# Fitting a minibinder to a TIGR04076 family protein

A glutamate stands out at this binding site, a negative charge on the same helix as a patch of oily side chains. It belongs to the target, a TIGR04076 family protein from unclassified candidate division Zixibacteria.

Target sequence: MAKKKVGSKKIPDIKVEVKSVKGKCALGHKPGEVFYFQGGTTPENLCVEAMLTVIPTARTLMFKGTHFWVSDPDAIEVCCPDPVNLVVFEVRRLKKKLG

Starting binder, 79 residues: SREWRRLYRILLEAIDEGDLKRAKRALNRFMHRNPGGAYIDIALLAAYVIFQGARQGVSKEAIKAGLRIVDEIARRLLQ

This is the structural model for those sequences.
């Protein structure tokens, strides 16, 4: 109970999709791979370094925010911090909860 | 928090061994098992210290010093 951050059932689930990989990701992420944030939980197999950029972005979308420089209000691309084996992710809030 | 203390010990060992994959796995498991925002935020802070430090060539000793600061914060923020 104390660990539950949001008591609202209305926060959207977030889909994270690998869009591209430059080089080879050390954790084996490949284009088309998908991950979900459901009810505030984090996906188990998403690279922790990628989460440094993905989680803040996902939180903006979870809490009805937008990224004003991006034309799609529901999605934005971010990347992991590895410039040699760069993985680009699409972070998207879903209109309907997955479960 | 007992969960944080276990993670902290694992992270220090992983840094000493240079086993960054072990650190990534431990952090991922901790965040997944502890979905409270404070737990996730402290884990992200630890991850930043470790992985950004490593990318910038910060010494193992300096990374561990940074983790000591994270541990201090965690003891006050987590139960």
């Amino acid at each position: 109970m104390a660990k539950k951050k949001v008591g609202s059932k209305k926060i959207p689930d977030i889909k994270v999709e690998v869009k591209s990989v430059k080089g080879k990701c050390a954790l084996g992420h490949k284009p088309g791979e998908v991950f979900y944030f459901q009810g505030g939980t984090t996906p188990e197999n998403l690279c922790v370094e990628a989460m440094l950029t993905v989680i803040p972005t996902a939180r903006t979308l979870m809490f009805k925010g937008t990224h004003f420089w991006v034309s799609d209000p529901d999605a934005i691309e971010v990347c992991c911090p590895d410039p040699v084996n760069l993985v680009v992710f699409e972070v998207r809030r879903l209109k309907k909860k997955l479960g | 928090s007992r969960e944080w203390r276990r993670l902290y010990r694992i992270l220090l060992e992983a840094i000493d061994e240079g086993d960054l994959k072990r650190a990534k796995r431990a952090l991922n498991r901790f965040m997944h098992r502890n979905p409270g925002g404070a737990y996730i935020d402290i884990a992200l802070l630890a991850a930043y210290v470790i992985f950004q430090g490593a990318r910038q060539g910060v010494s193992k000793e300096a990374i561990k010093a940074g983790l000591r600061i994270v541990d201090e914060i965690a003891r006050r923020l987590l139960q």

All structures and binding effects here are computed predictions, not measurements.

The binder uses its second and third helices. Its Leu27, Met31 and Leu44 cover the oily patch, formed by target Val48, Met51, Leu52 and Ile55. Its Lys24 and Arg55 pair with the glutamate, Glu49, while its Asn28 and His32 hydrogen-bond to the backbone of a target loop. Each design changes the incumbent, the best binder so far.

## Y39A and L44A

What happens when Y39A and L44A trim two side chains on helix 3?

Result: Computed binding goes down sharply. Binder Leu44 lies against target Met51, Leu52 and Ile55, whereas binder Tyr39 has no steady partner. The new design has no reliable placement on the target. Lost nonpolar packing is a likely cause, though the two changes are not separated.

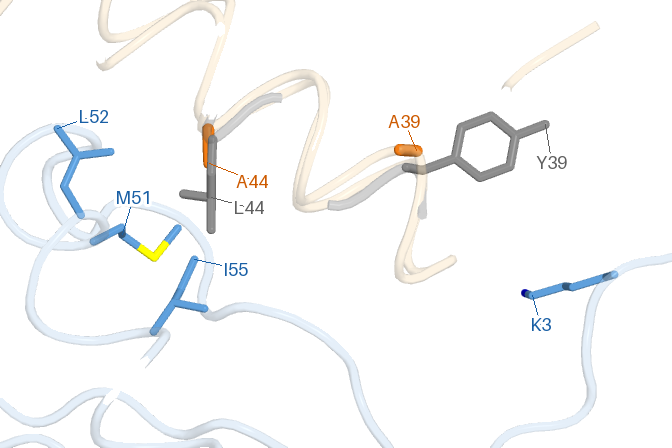
L44A and Y39A with target Lys3, Met51, Leu52 and Ile55; old side chains are gray, new ones orange and target residues blue. Throughout, dashed lines are the polar contacts of just the one model drawn; a bond that most other predictions lack is treated as absent in the text.

## N28T

Can threonine stand in for asparagine on helix 2, as in N28T?

Result: The change is predicted to weaken binding. Binder Asn28 hydrogen-bonds to the backbone of target Glu44 and Leu46. Threonine instead touches target Asn45 and bonds to the backbone of Val48, so its short, branched side chain may follow the loop less well.

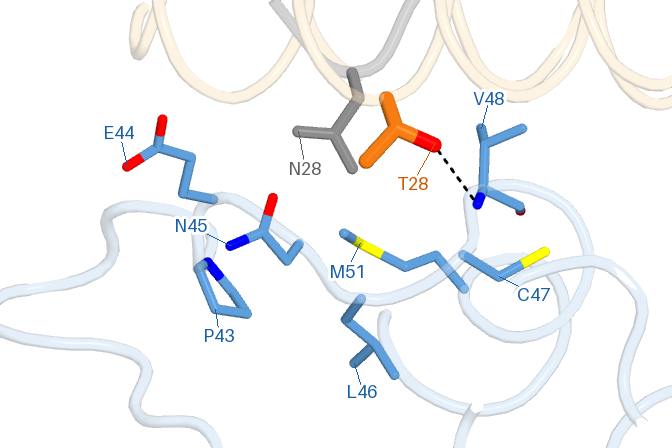
N28T with target residues Pro43 through Val48.

## M31Y

How does M31Y, an aromatic ring on helix 2, fare?

Result: It is predicted to be very damaging. Binder Met31 rests on target Val48 and Met51, and with tyrosine no convincing complex emerges. A rigid ring may not fit where a flexible chain does.

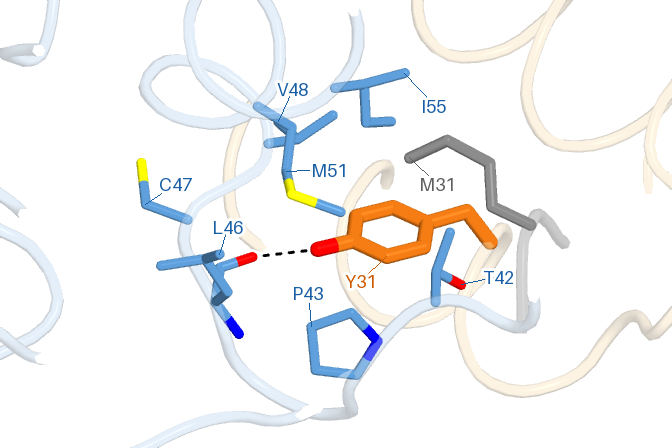
M31Y with target residues including Thr42, Val48 and Met51.

## L27A and G37N

What comes of pairing L27A on helix 2 with G37N on helix 3?

Result: The pair is predicted to be tolerated, without gain, so the incumbent stays. Binder Ala27 still touches target Val48, and binder Asn37, like the glycine, only grazes target Arg59. The full leucine appears dispensable.

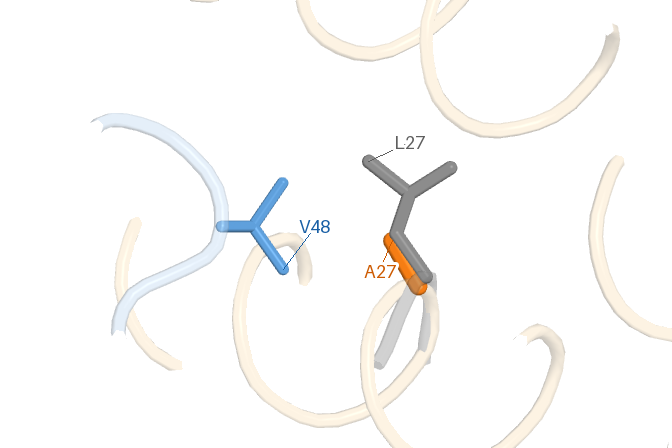
L27A with target Val48.

## M31V and G36W

What if M31V shortens a helix 2 side chain while G36W enlarges the following loop?

Result: Together they are predicted to diminish binding greatly. The binder cannot be placed with confidence. Valine may fail to reach target Val48 and Met51 as methionine does, or tryptophan may disturb a loop whose glycine has no lasting target contact.

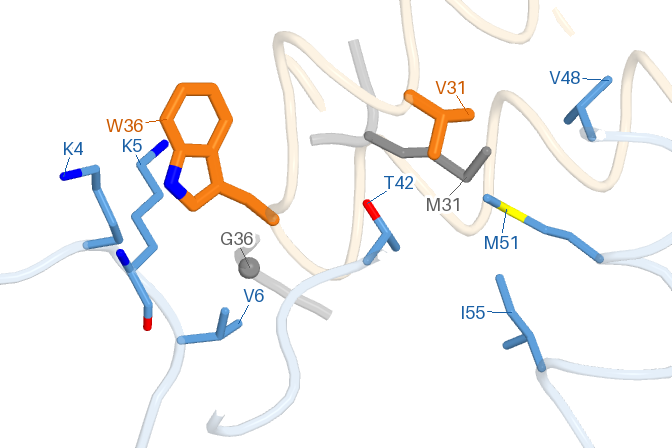
M31V and G36W with target residues including Lys5, Thr42, Val48 and Met51.

## L27M and R55Y

How does the binder take L27M on helix 2 with R55Y on helix 3?

Result: The combination is predicted to be very harmful. Binder Leu27 touches target Val48, and binder Arg55 forms salt bridges with target Glu49 and Asp82. The new design finds no dependable position. Uncharged tyrosine cannot replace those bridges, a plausible cause, although the methionine may contribute.

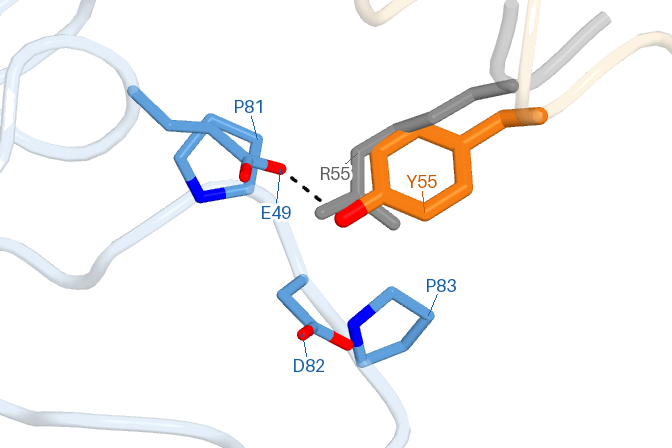
R55Y with target Glu49, Pro81, Asp82 and Pro83.

## H32F

Does the kind of ring matter when H32F alters helix 2?

Result: Computed binding goes down. Both rings lie against target Glu44, but the hydrogen bonds from binder His32 to target Thr42 disappear. Phenylalanine has no ring nitrogen, which suggests that this spot needs polar chemistry as well as shape.

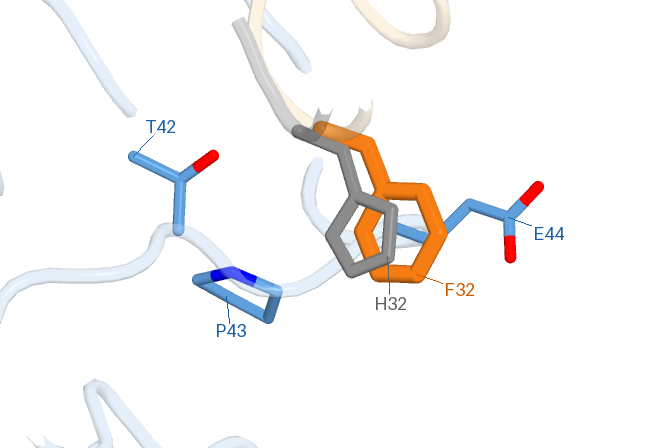
H32F with target Thr42, Pro43 and Glu44.

## K24F

What does K24F do by trading a charge for a ring on helix 2?

Result: The trade is predicted to be damaging. Binder Lys24 forms a salt bridge with target Glu49, while phenylalanine leans on target Leu27 and Cys47. That packing apparently does not repay the lost charge pair.

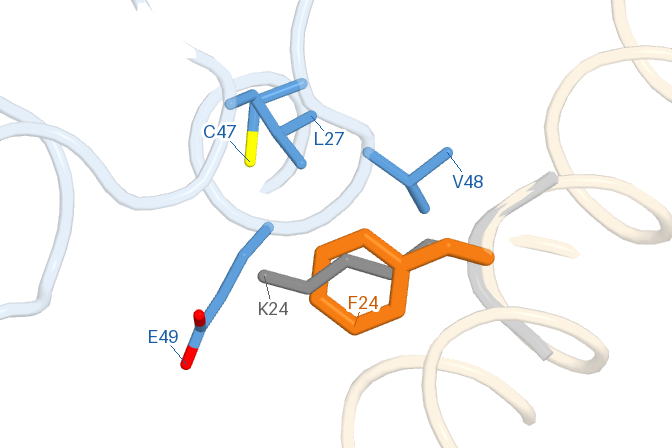
K24F with target Leu27, Cys47, Val48 and Glu49.

## G37V

What follows when G37V adds a side chain at the start of helix 3?

Result: It is predicted to strengthen binding, and this design becomes the incumbent. The glycine only brushes target Arg59, and valine only brushes target Lys4 and Arg59. These faint contacts do not explain the gain.

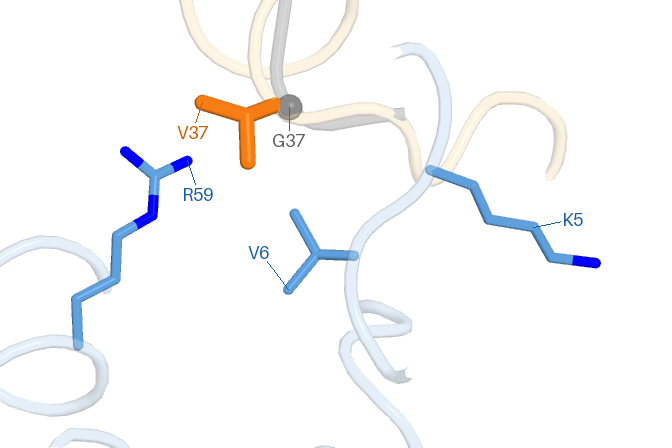
G37V with target Lys5, Val6 and Arg59.

## G18D and N28M

How do G18D in a loop and N28M on helix 2 fare together?

Result: They are predicted to boost binding, and both are carried forward. Binder position 18 has no steady target contact either way. Met28 gives up asparagine's hydrogen bonds but nestles among target Leu27, Asn45, Leu46, Cys47 and Val48. Binder Lys24 and Ala47 gain contact with target Val48 as binder Met31 loses it, and Lys24 also reaches target Leu27. Broader packing may underlie the pair's advantage.

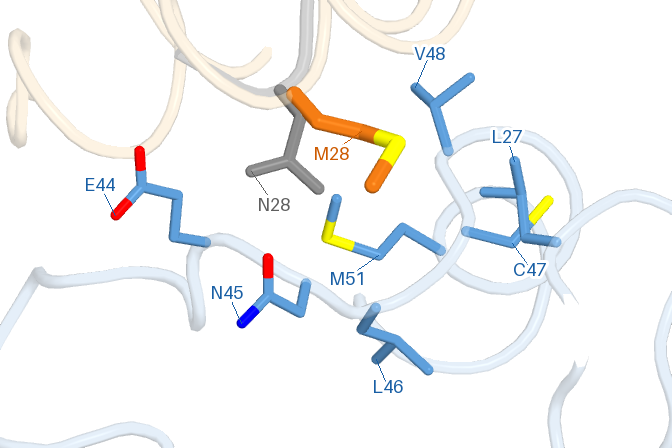
N28M with target Leu27, Glu44 through Val48, and Met51.

## R6E and M28N

What if R6E reverses a charge on helix 1 while M28N restores the asparagine?

Result: Predicted binding weakens. Binder position 6 has no steady partner before or after. Asn28 touches target Glu44 and bonds to the backbone of Leu46, but methionine's wider packing is gone, and binder Lys24 and Ala47 leave target Val48. This supports a role for Met28, though R6E is not tested alone.

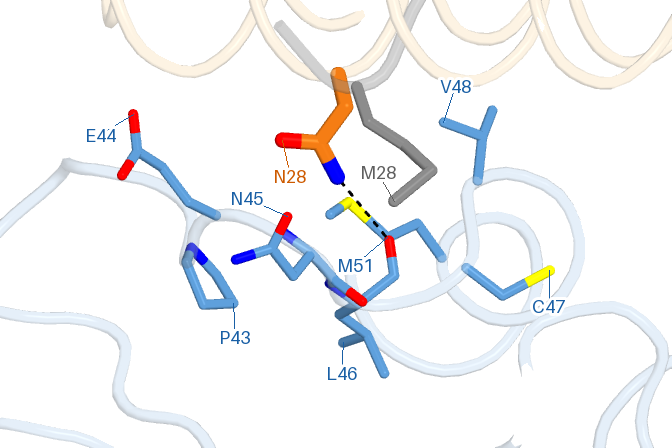
M28N with target Pro43 through Val48, and Met51.

## M28R and F51Y

What is the effect of M28R on helix 2 with F51Y on helix 3?

Result: Computed binding goes down steeply. Binder Met28 fits against the target loop and binder Phe51 against target Val48 and Glu49, but their replacements yield no trustworthy complex. Burying either the new charge or the new hydroxyl could be costly.

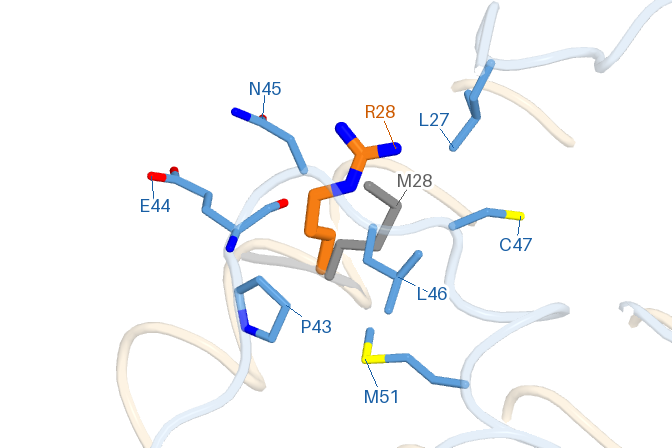
M28R, laid onto the incumbent's pose, with target residues including Leu27 and Pro43 through Cys47.

## K24H and A62E

Where do K24H on helix 2 and A62E on helix 4 lead?

Result: This design is predicted to weaken binding severely. Binder His24 keeps lysine's contacts with target Leu27, Cys47 and Val48 and adds a hydrogen bond to the Val48 backbone, but loses the Glu49 salt bridge. Binder Met28 also slips off target Leu27, Leu46 and Cys47, while binder position 62 stays without a steady partner. As with K24F, the missing positive charge is a likely factor.

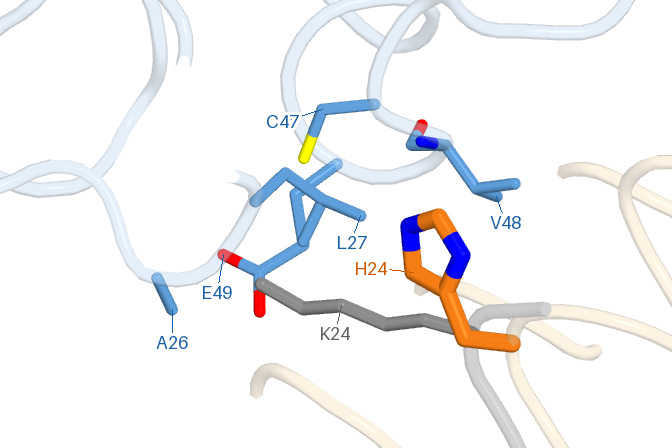
K24H with target Ala26, Leu27, Cys47, Val48 and Glu49.

## M28F

Can one nonpolar side chain replace another on helix 2, as in M28F?

Result: The swap is predicted to be highly damaging. Methionine's fit among target Leu27 and Asn45 through Val48 gives way to an uncertain placement. The space probably suits a slender, flexible chain better than a broad ring.

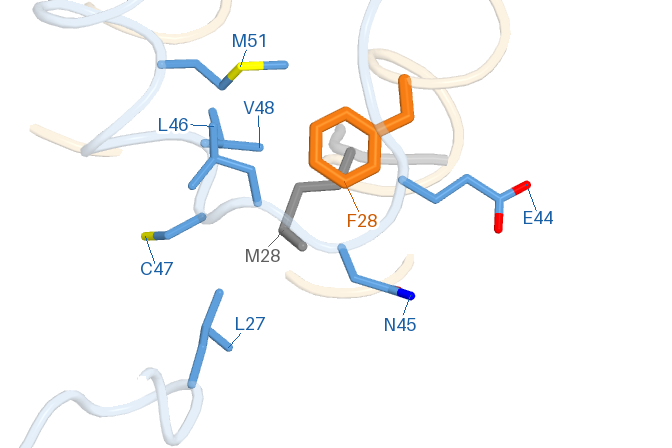
M28F with target Leu27, Glu44 through Val48, and Met51.

## G36S

Does G36S, in the loop between helices 2 and 3, make a difference?

Result: It is predicted to be harmless, and the incumbent stays. Neither glycine nor serine holds a contact with the target, and the loop seems to have room for a small side chain.

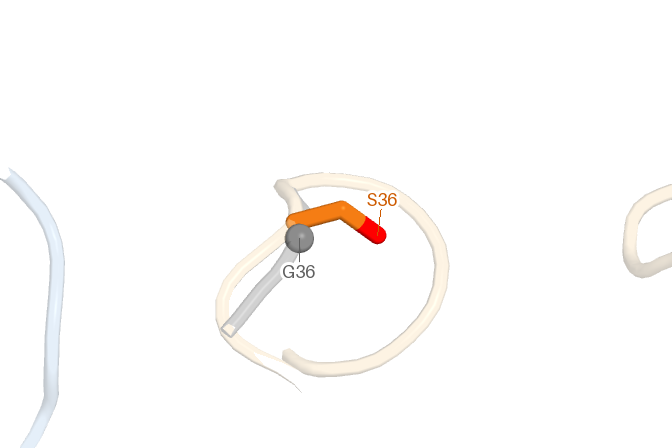
G36S, with no target residue near enough to draw.

## R29H

What happens when R29H replaces an arginine on helix 2?

Result: Computed binding holds about level, and the change is not kept. Both side chains merely skim target Glu44, so the arginine's charge probably contributes little there.

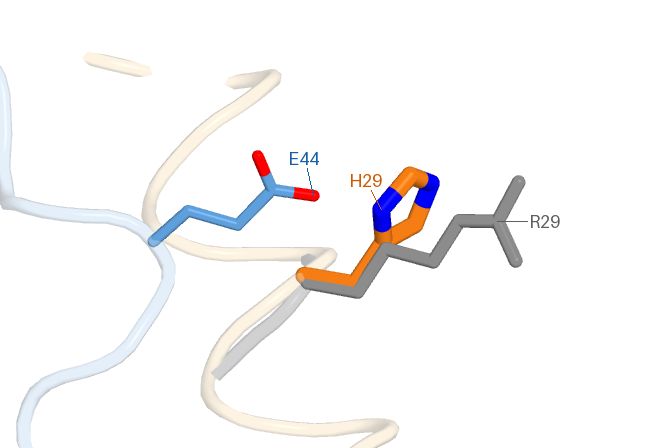
R29H with target Glu44.

## M28K

How does M28K, another long, unbranched side chain on helix 2, compare?

Result: It is predicted to diminish binding drastically. Where methionine settles against target Leu27 and Asn45 through Val48, lysine leaves the binder without a clear position. Their shapes are similar, so the likely problem is taking a charge out of water without a partner.

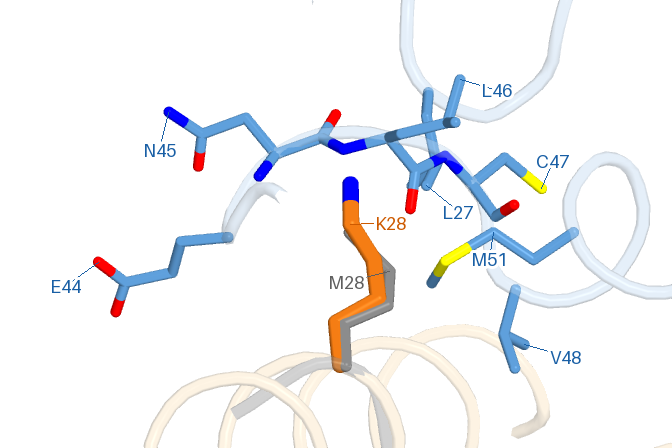
M28K, laid onto the incumbent's pose, with target Leu27, Glu44 through Val48, and Met51.

## K21M and L44I

What do K21M on helix 2 and L44I on helix 3 bring?

Result: They are predicted to be tolerated, but do not displace the incumbent. Binder position 21 swaps a hydrogen bond to the backbone of target Ala26 for contact with target Leu27. Binder Ile44 covers target Met51, Leu52 and Ile55 as leucine does, though the binder's own Leu27 loses target Val48. Similar nonpolar bulk seems sufficient at position 44.

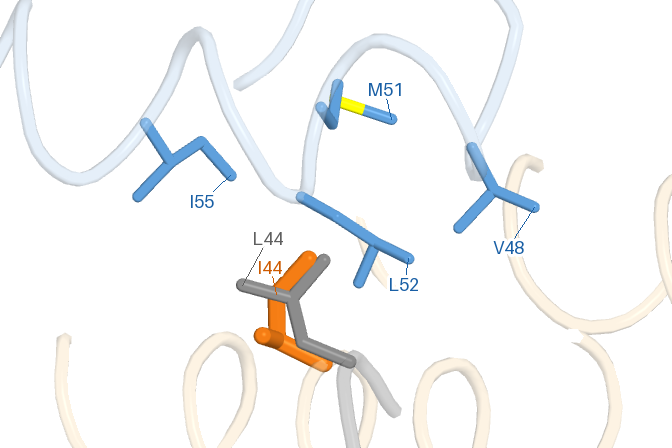
L44I with target Val48, Met51, Leu52 and Ile55.

## L20R and Q52T

How does the binder respond to L20R on helix 2 and Q52T on helix 3?

Result: The pair is predicted to be advantageous, and both changes are kept. Binder Leu20 has no steady target contact, whereas Arg20 forms a salt bridge with target Glu49. Binder position 52 has no steady partner in either form. The added bridge is the likelier explanation, though neither change is isolated.

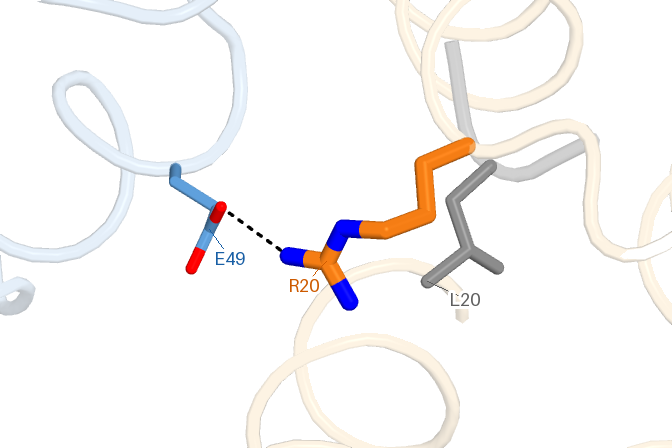
L20R with target Glu49.

## G18D, L20R, N28M, G37V and Q52T together

The best design overall carries these five changes and is predicted to bind far better than the start.

Final sequence: SREWRRLYRILLEAIDEDDRKRAKRALMRFMHRNPGVAYIDIALLAAYVIFTGARQGVSKEAIKAGLRIVDEIARRLLQ

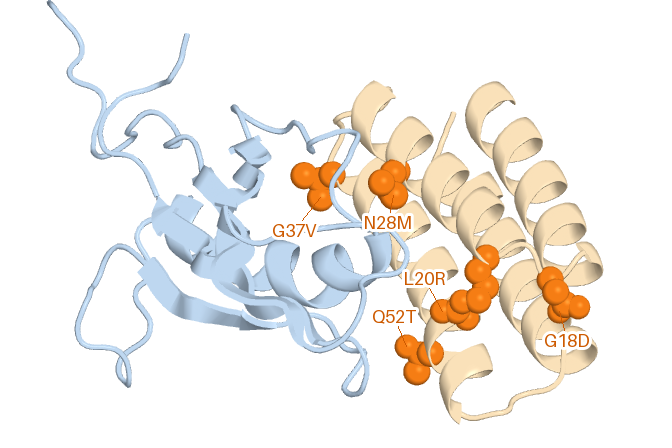
The whole final complex, with the target pale blue, the binder pale orange and side chains that differ from the start as orange spheres.

## What this target wants from a binder

The predictions favor positive charge around target Glu49, supplied by binder Arg20, Lys24 and Arg55, the last also pairing with target Asp82. They favor slender, uncharged methionine at binder positions 28 and 31, and leucine or isoleucine at 44 over target Met51, Leu52 and Ile55. Binder His32 supplies hydrogen bonds to target Thr42. Valine is favored at binder position 37, for reasons the contacts leave unclear.

They argue against a ring, a charge or a short polar side chain at binder position 28, tyrosine at 31, phenylalanine at 32, and removing the charge at 24. Shrinking positions 31 or 44, or putting tyrosine at 51 or 55, also looks risky, though that evidence comes only from paired changes.